# Fitting a minibinder to a tautomerase surface

How can a small helical protein cover a surface where greasy side chains lie among acidic groups and exposed backbone? Burying nonpolar atoms is generally favorable, but polar atoms that lose their water need new partners. The target posing this problem is a tautomerase cis-CaaD-like domain-containing protein from Actinomycetes.

Target sequence: MSVSLYYSATRPTPLTDVERAAVEGIVTAHMESFPYEYEETLYLYENGAGEPDAIVAGATKMPTDFDRVVPVLDHVLGSLTELRRSLPGAKWRVHLDDFDIPWDETDGYTLPE

Starting minibinder, 71 residues: MPRVYSPAEKAEFLRKRARLLARFRAVAGSPRGLEWFLAMLHIANKLYRYVVFGEYNPEDDEEYDRRRRAA

Backbone model:
């Protein structure tokens, strides 16, 4: 039984070397600061899960402990916000099962106060 | 196979669920806050059915597993 966050970005042009380095840096920082040992982190698929033109694709399974849902979601969405801002010209979709997560130009994917 | 939860575990689960929903209900007055509340309600309801009633639907994992295998 799971609820998962799914995320992808498509663009006709591949990642540049600079963009690949930015992605690696964001993922590294995410892993270093992730608060739990046994919950799923941001996870990027190597081949975009077969999606055409996918420069980013991945999924994170949500915790079953409600005390962990918001911290995990906030951490992953914060990293996805950084990724989106580093990878211009892409079409993004971030969704929790069938529910789209809204993007805001100022706040990114941040959870509301 | 669904995990079996004790009455104490169910009670703790319900307290945490109520806290999560109350947080997001408080912001549901804006269009963005409402979208977030509905997303959190989805998590809360799916886990409620699993924890309280032992309802298990393997289709819940199919999309996650399919994407992972395609990677």
């Amino acid at each position: 039984m799971s609820v998962s966050l799914y995320y992808s970005a498509t663009r006709p042009t591949p990642l540049t070397d600079v963009e690949r380095a930015a992605v690696e840096g964001i993922v590294t920082a995410h892993m270093e600061s992730f608060p739990y040992e046994y919950e799923e982190t941001l996870y990027l698929y190597e081949n975009g899960a077969g999606e055409p033109d996918a420069i980013v694709a991945g999924a994170t399974k949500m915790p079953t402990d409600f005390d962990r849902v918001v911290p995990v979601l906030d951490h992953v969405l914060g990293s996805l916000t950084e990724l989106r801002r580093s990878l211009p010209g892409a079409k993004w979709r971030v969704h929790l099962d069938d529910f789209d997560i809204p993007w805001d130009e100022t706040d990114g994917y941040t959870l509301p106060e | 196979m669904p995990r079996v939860y004790s009455p104490a575990e169910k009670a703790e689960f319900l307290r945490k669920r109520a806290r999560l929903l109350a947080r997001f209900r408080a912001v549901a007055g804006s269009p963005r806050g409402l979208e977030w509340f509905l997303a959190m309600l989805h998590i809360a309801n799916k886990l409620y059915r699993y924890v309280v009633f032992g309802e298990y639907n393997p289709e819940d994992d199919e999309e996650y597993d399919r994407r992972r295998r395609a990677a």

Every structure and every verdict on binding here comes from computation, not from experiment.

## Helix 2 and the target's nonpolar surface

What happens on changing the binder's alanine 39 to proline?

Result: Predicted affinity stays about the same. Ala39, in helix 2, only grazes target Leu96 and Phe99, whereas proline rests against both and reaches Ile101. Proline's tendency to strain helices may offset the added contact. The starting design remains the running best.

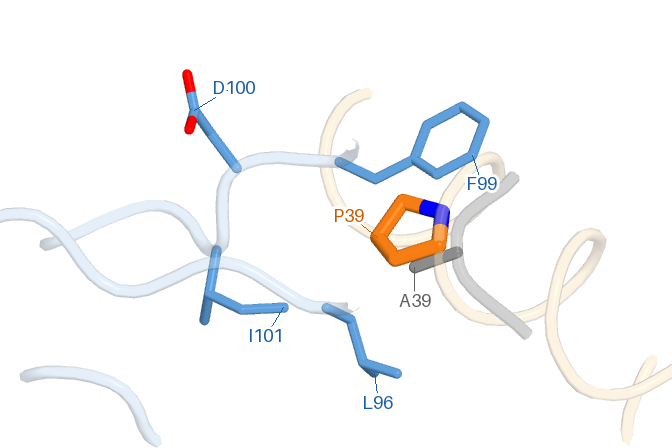
Alanine 39 to proline, with the old side chain gray, the new one orange and target residues, including Leu96, Phe99 and Ile101, blue. Throughout, dashed lines are the polar contacts of just the one model drawn; the text goes by what most predictions agree on, which may be fewer bonds.

What about alanine 39 to leucine, together with tyrosine 50 to valine?

Result: Predicted binding is essentially unchanged, and neither edit is kept. Leucine meets target Leu96, Phe99 and Ile101, while valine preserves tyrosine's contact with target Met1. Binder Leu38 loses target Phe99, so the design may merely trade one contact for another.

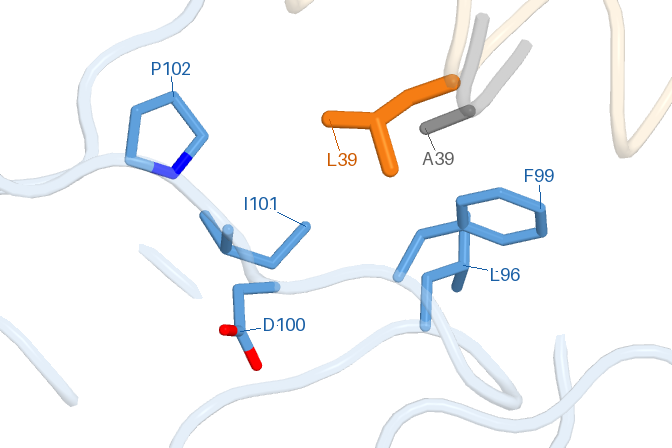
Alanine 39 to leucine, beside target Leu96, Phe99 and Ile101.

How does the binder fare with arginine 32 to serine and aspartate 60 to glutamate?

Result: It is a better predicted binder and becomes the running best. Serine gives up arginine's contact with target Pro102 and its hydrogen bond to the Thr110 backbone, while binder Arg23 gains a bond to the backbone of target Pro112. Either acid at position 60, in helix 3, only brushes target Met1 and Ser2. These contacts do not clearly explain the gain, and neither edit can take sole credit.

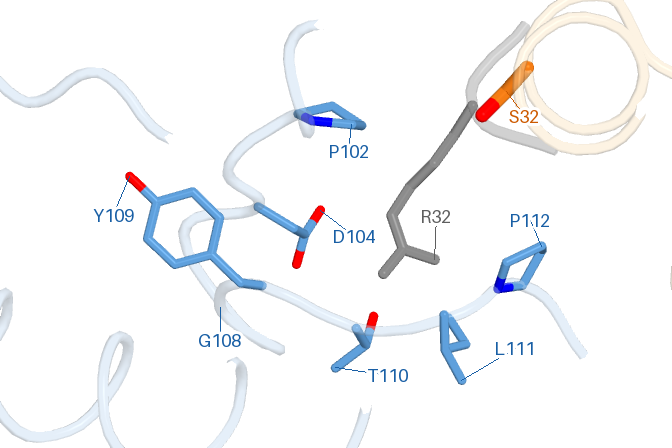
Arginine 32 to serine, near target Pro102, Thr110 and Pro112.

What follows from changing isoleucine 43 to leucine?

Result: Predicted affinity increases, and Leu43 joins the running best. Isoleucine touches target Val3 and Leu96; leucine keeps Val3 and exchanges Leu96 for Met62, Phe66 and Val69. The two side chains are equal in size, but leucine branches farther from the backbone, which probably suits both this nonpolar hollow and the helix.

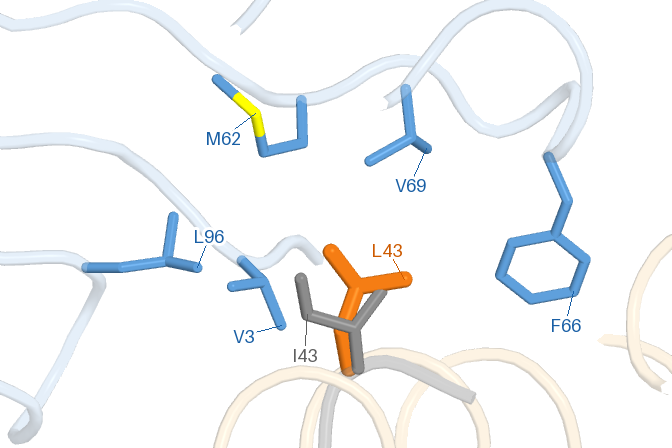
Isoleucine 43 to leucine, among target Val3, Met62, Phe66, Val69 and Leu96.

What is the effect of tryptophan 36 to threonine with tyrosine 50 to methionine?

Result: Predicted affinity holds roughly level, so the running best stands. Tryptophan spans target Leu73, Phe99, Ile101, Leu111 and Pro112, of which threonine keeps only Pro112. Methionine still lies against target Met1. New contacts elsewhere, such as binder Phe24 with target Leu111, may compensate for the missing ring.

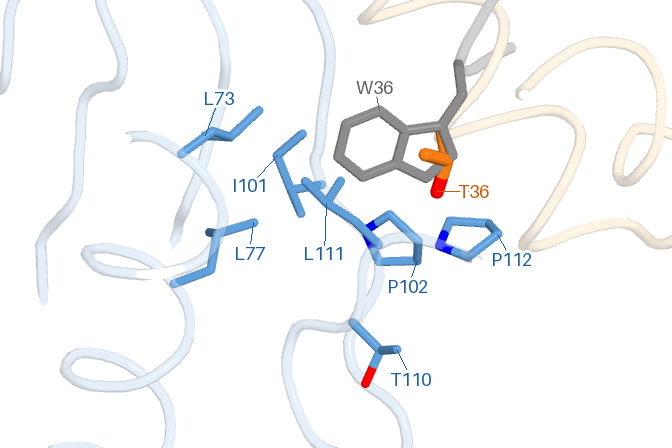
Tryptophan 36 to threonine, with target Leu73, Ile101, Leu111 and Pro112.

And leucine 43 to isoleucine, paired with tyrosine 50 to histidine?

Result: This design is a poorer predicted binder and is set aside. Isoleucine returns to target Val3 and Leu96, abandoning Met62, Phe66 and Val69, while histidine maintains contact with target Met1. The earlier single edit at position 43 points to isoleucine as the likely cause, though histidine may contribute.

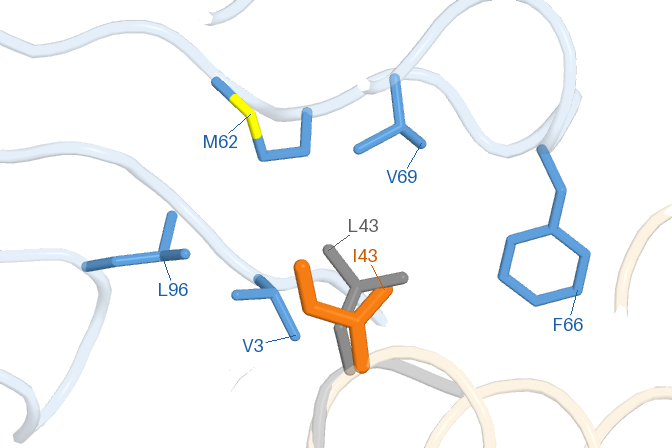
Leucine 43 to isoleucine, among target Val3, Met62, Phe66, Val69 and Leu96.

## The middle of the site and its polar borders

What comes of changing arginine 23 to isoleucine in helix 1?

Result: Predicted affinity decreases, so Arg23 stays. Arginine donates a hydrogen bond to the backbone of target Pro112, whereas isoleucine finds no lasting partner. A short nonpolar side chain cannot satisfy a backbone carbonyl, which plausibly explains the loss.

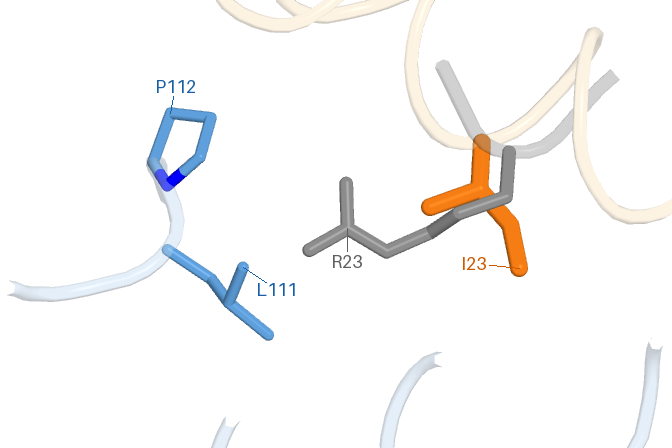
Arginine 23 to isoleucine, near target Leu111 and Pro112.

How do glutamate 35 to lysine and leucine 43 to glutamate affect the design?

Result: It becomes a far poorer predicted binder, and both edits are dropped. In the running best, Glu35 touches target Phe99 and Leu43 sits among target Val3, Met62, Phe66 and Val69. The edited binder cannot be placed reliably, so its contacts are unknown. Burying a charge at position 43 is a likely cost, but the lysine's share cannot be separated.

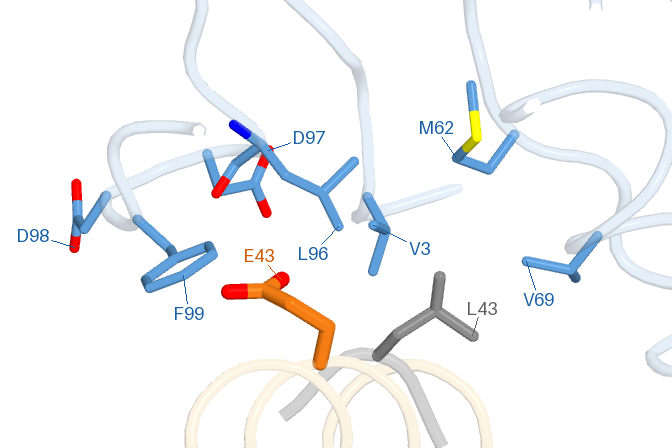
Leucine 43 to glutamate, with target Val3, Met62, Val69 and Leu96.

What does alanine 44 to threonine do in helix 2?

Result: Predicted affinity hardly moves, and alanine is retained. Both side chains touch target Phe66. There seems to be room for threonine, but its hydroxyl gains no hydrogen bond to the target.

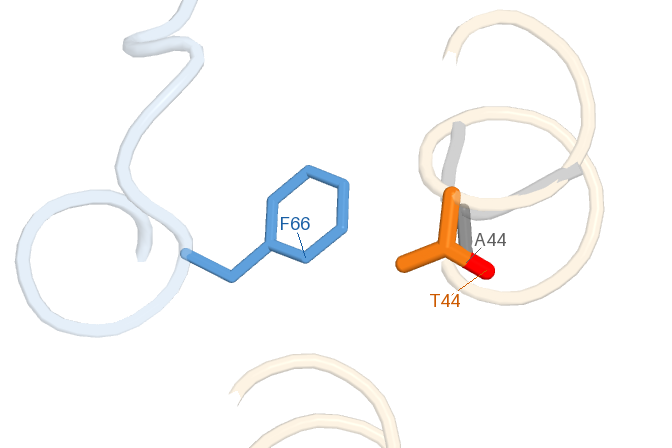
Alanine 44 to threonine, beside target Phe66.

What happens with aspartate 61 to proline in helix 3?

Result: The design is a comparable predicted binder and is not carried forward. Aspartate hydrogen-bonds to the backbone of target Met1, while proline makes no persistent contact. Binder Leu20 gains target Val69, but other contacts disappear, leaving it unclear why the edit is tolerated.

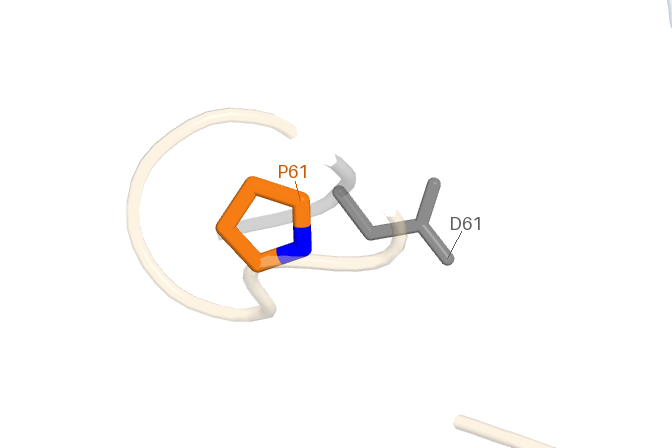
Aspartate 61 to proline, with the old binder laid onto the new pose and no target residue near enough to draw.

How does helix 1 respond to phenylalanine 13 to tyrosine and arginine 19 to tyrosine?

Result: Predicted affinity is about the same, leaving the running best in place. Tyr13 keeps the contact with target Phe66 and adds a hydrogen bond to the Thr64 backbone. Binder Tyr19 forfeits arginine's salt bridge to target Asp67. The gain and loss may cancel.

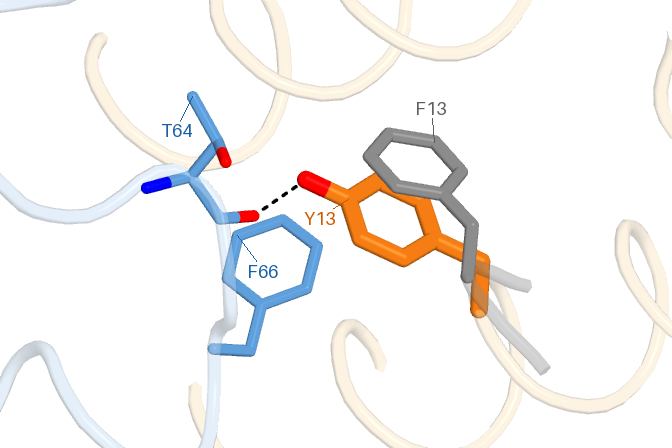
Phenylalanine 13 to tyrosine, beside target Thr64 and Phe66.

What about lysine 16 to glutamate with alanine 39 to methionine?

Result: Predicted affinity decreases, and neither edit is kept. Lysine forms salt bridges with target Asp65 and Asp67; glutamate puts a negative charge beside both, although it bonds to the Phe66 backbone. Methionine reaches target Leu96, Phe99 and Ile101, as proline and leucine do without evident harm. Charge repulsion is therefore the likelier cause.

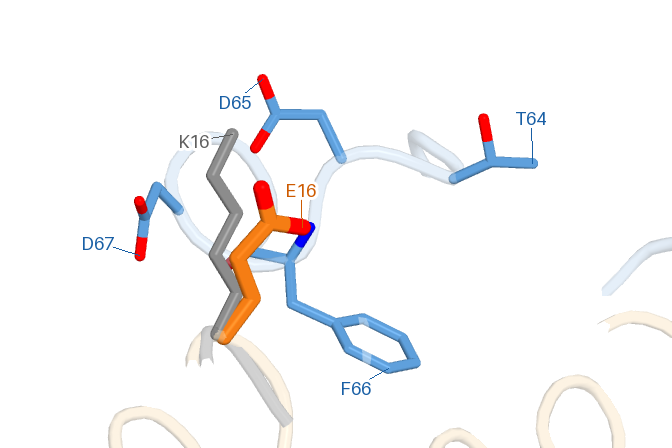
Lysine 16 to glutamate, facing target Asp65, Phe66 and Asp67.

## Helix 3 and the target's tyrosine loop

What follows from changing arginine 67 to glycine?

Result: The design is a better predicted binder and takes over as the running best. Arginine lies against target Tyr45, which glycine scarcely reaches. Elsewhere, binder Leu20, Phe24 and Trp36 gain target Val69, Leu111 and Leu77, respectively, while some other contacts lapse. Removing the long side chain may let the binder settle differently; the local contacts alone do not explain the gain.

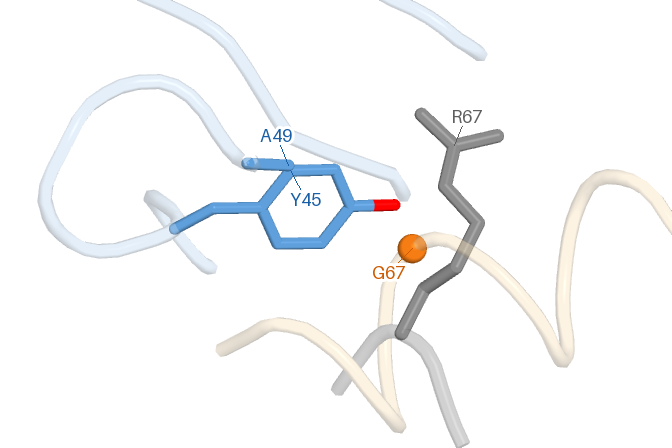
Arginine 67 to glycine, near target Tyr45 and Ala49.

How does the design fare with tyrosine 56 to glutamine and glycine 67 to asparagine?

Result: Predicted affinity decreases sharply, and both edits are discarded. In the loop before helix 3, glutamine largely loses tyrosine's contact with target Met1. Asparagine restores contact with target Tyr45. Uncovering the methionine, adding bulk at position 67, or both could be responsible.

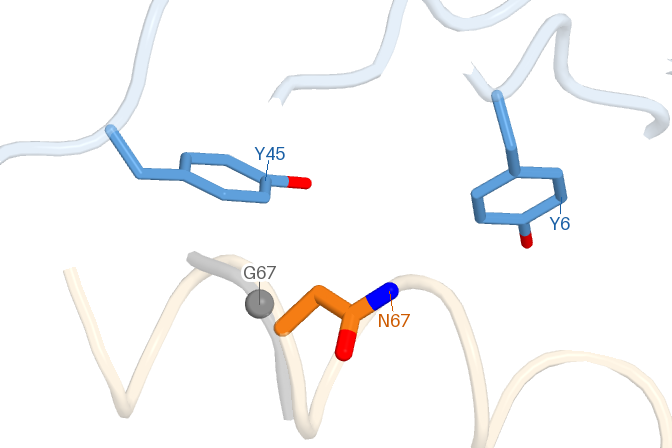
Glycine 67 to asparagine, with target Tyr6 and Tyr45.

What is the effect of glutamate 60 to valine plus alanine 71 to isoleucine?

Result: This is a much poorer predicted binder, so the running best stands. Glu60 by now rests against target Met1, which valine only skims. The terminal Ala71 fits against target Tyr43 and Tyr45, whereas isoleucine leaves both and just grazes Glu46. Branched side chains may fit these places badly, though the two effects cannot be separated.

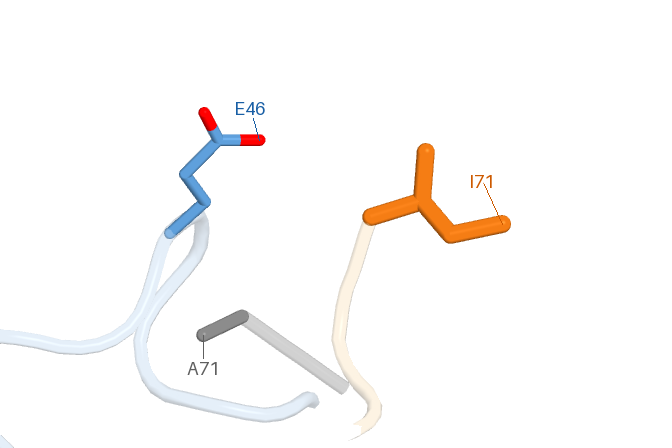
Alanine 71 to isoleucine near target Glu46, with the old binder laid onto the new pose.

## Around the target's amino terminus

What comes of alanine 39 to serine with aspartate 61 to glycine?

Result: Predicted affinity decreases, and the pair is dropped. Serine loosens alanine's contact with target Phe99, and glycine loses the hydrogen bonds that aspartate now makes to target Met1 and Ser2. The binder also shifts, separating its His42 from target Val3 and Asp97. Either edit could start that movement.

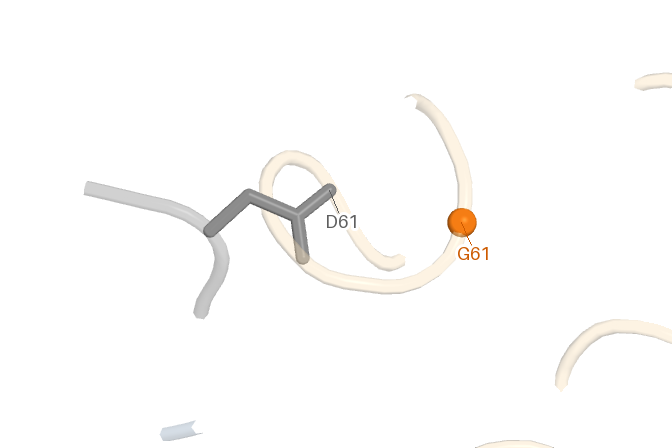
Aspartate 61 to glycine, with the old binder laid onto the new pose and no target residue within drawing range.

And aspartate 61 to glutamine on its own?

Result: The design is a far poorer predicted binder, so Asp61 stays. Glutamine still touches target Met1 but loses the hydrogen bonds to the Met1 and Ser2 backbone and the Ser2 side chain. A short acid seems well suited here. Yet proline is tolerated in the earlier design carrying Arg67, where aspartate bonds only to Met1, so the acid's value may depend on how helix 3 sits.

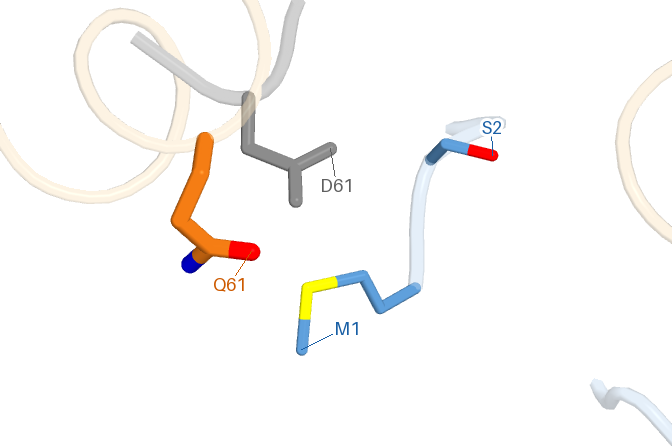
Aspartate 61 to glutamine, beside target Met1 and Ser2.

What does histidine 42 to lysine do in helix 2?

Result: Predicted affinity decreases, and histidine is retained. Its ring nestles against target Val3, Asp97 and Phe99 and hydrogen-bonds to Asp97. Lysine replaces all this with a salt bridge to target Asp98, apparently too little to repay the loss of a compact, fitted ring.

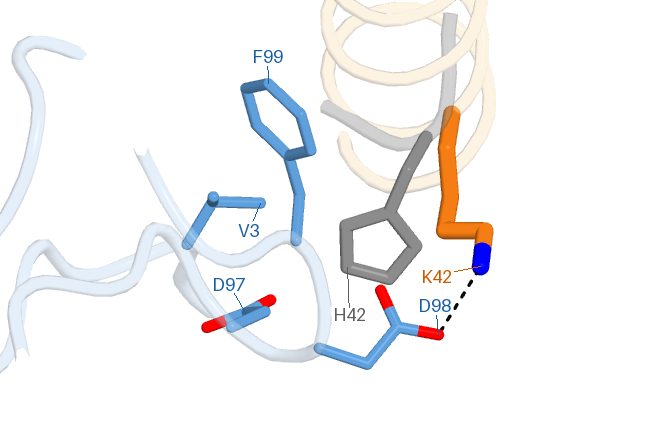
Histidine 42 to lysine, with target Val3, Asp97, Asp98 and Phe99.

## The whole interface

The best design overall carries arginine 32 to serine, isoleucine 43 to leucine, aspartate 60 to glutamate and arginine 67 to glycine. It is a far better predicted binder than the start, and its interface is modelled with confidence.

Final sequence: MPRVYSPAEKAEFLRKRARLLARFRAVAGSPSGLEWFLAMLHLANKLYRYVVFGEYNPEEDEEYDRGRRAA

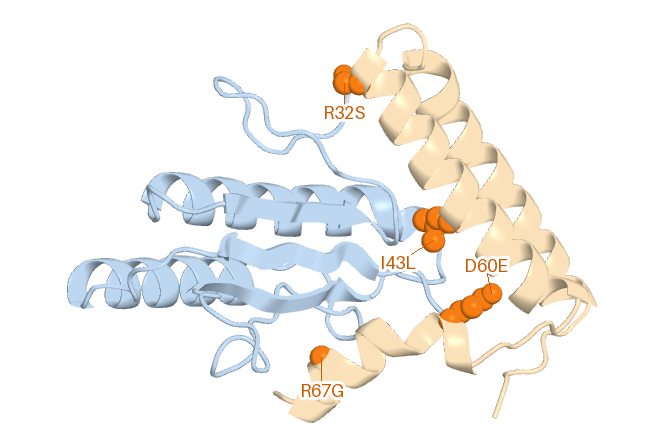
The final complex, with the target pale blue, the binder pale orange and side chains that differ from the start as orange spheres.

What does this target want from a binder? The predictions favor a nonpolar center, with leucine at binder position 43 against target Val3, Phe66 and Val69. Around it they favor matched polar groups: binder Lys16 by target Asp65 and Asp67, Arg23 at the target's Pro112 backbone, His42 at target Asp97, and Asp61 at target Met1 and Ser2. Glycine is favored at binder position 67. On the weaker evidence of paired edits, which also underlies Lys16, so are Ser32, Tyr56, Glu60 and Ala71.

The predictions disfavor an acid facing the target's aspartates, a charge in the nonpolar center, and bulk beside the target's tyrosine loop. Designs altered at binder positions 36, 39, 44 and 50 can hold level, and extra contact alone does not ensure higher predicted affinity.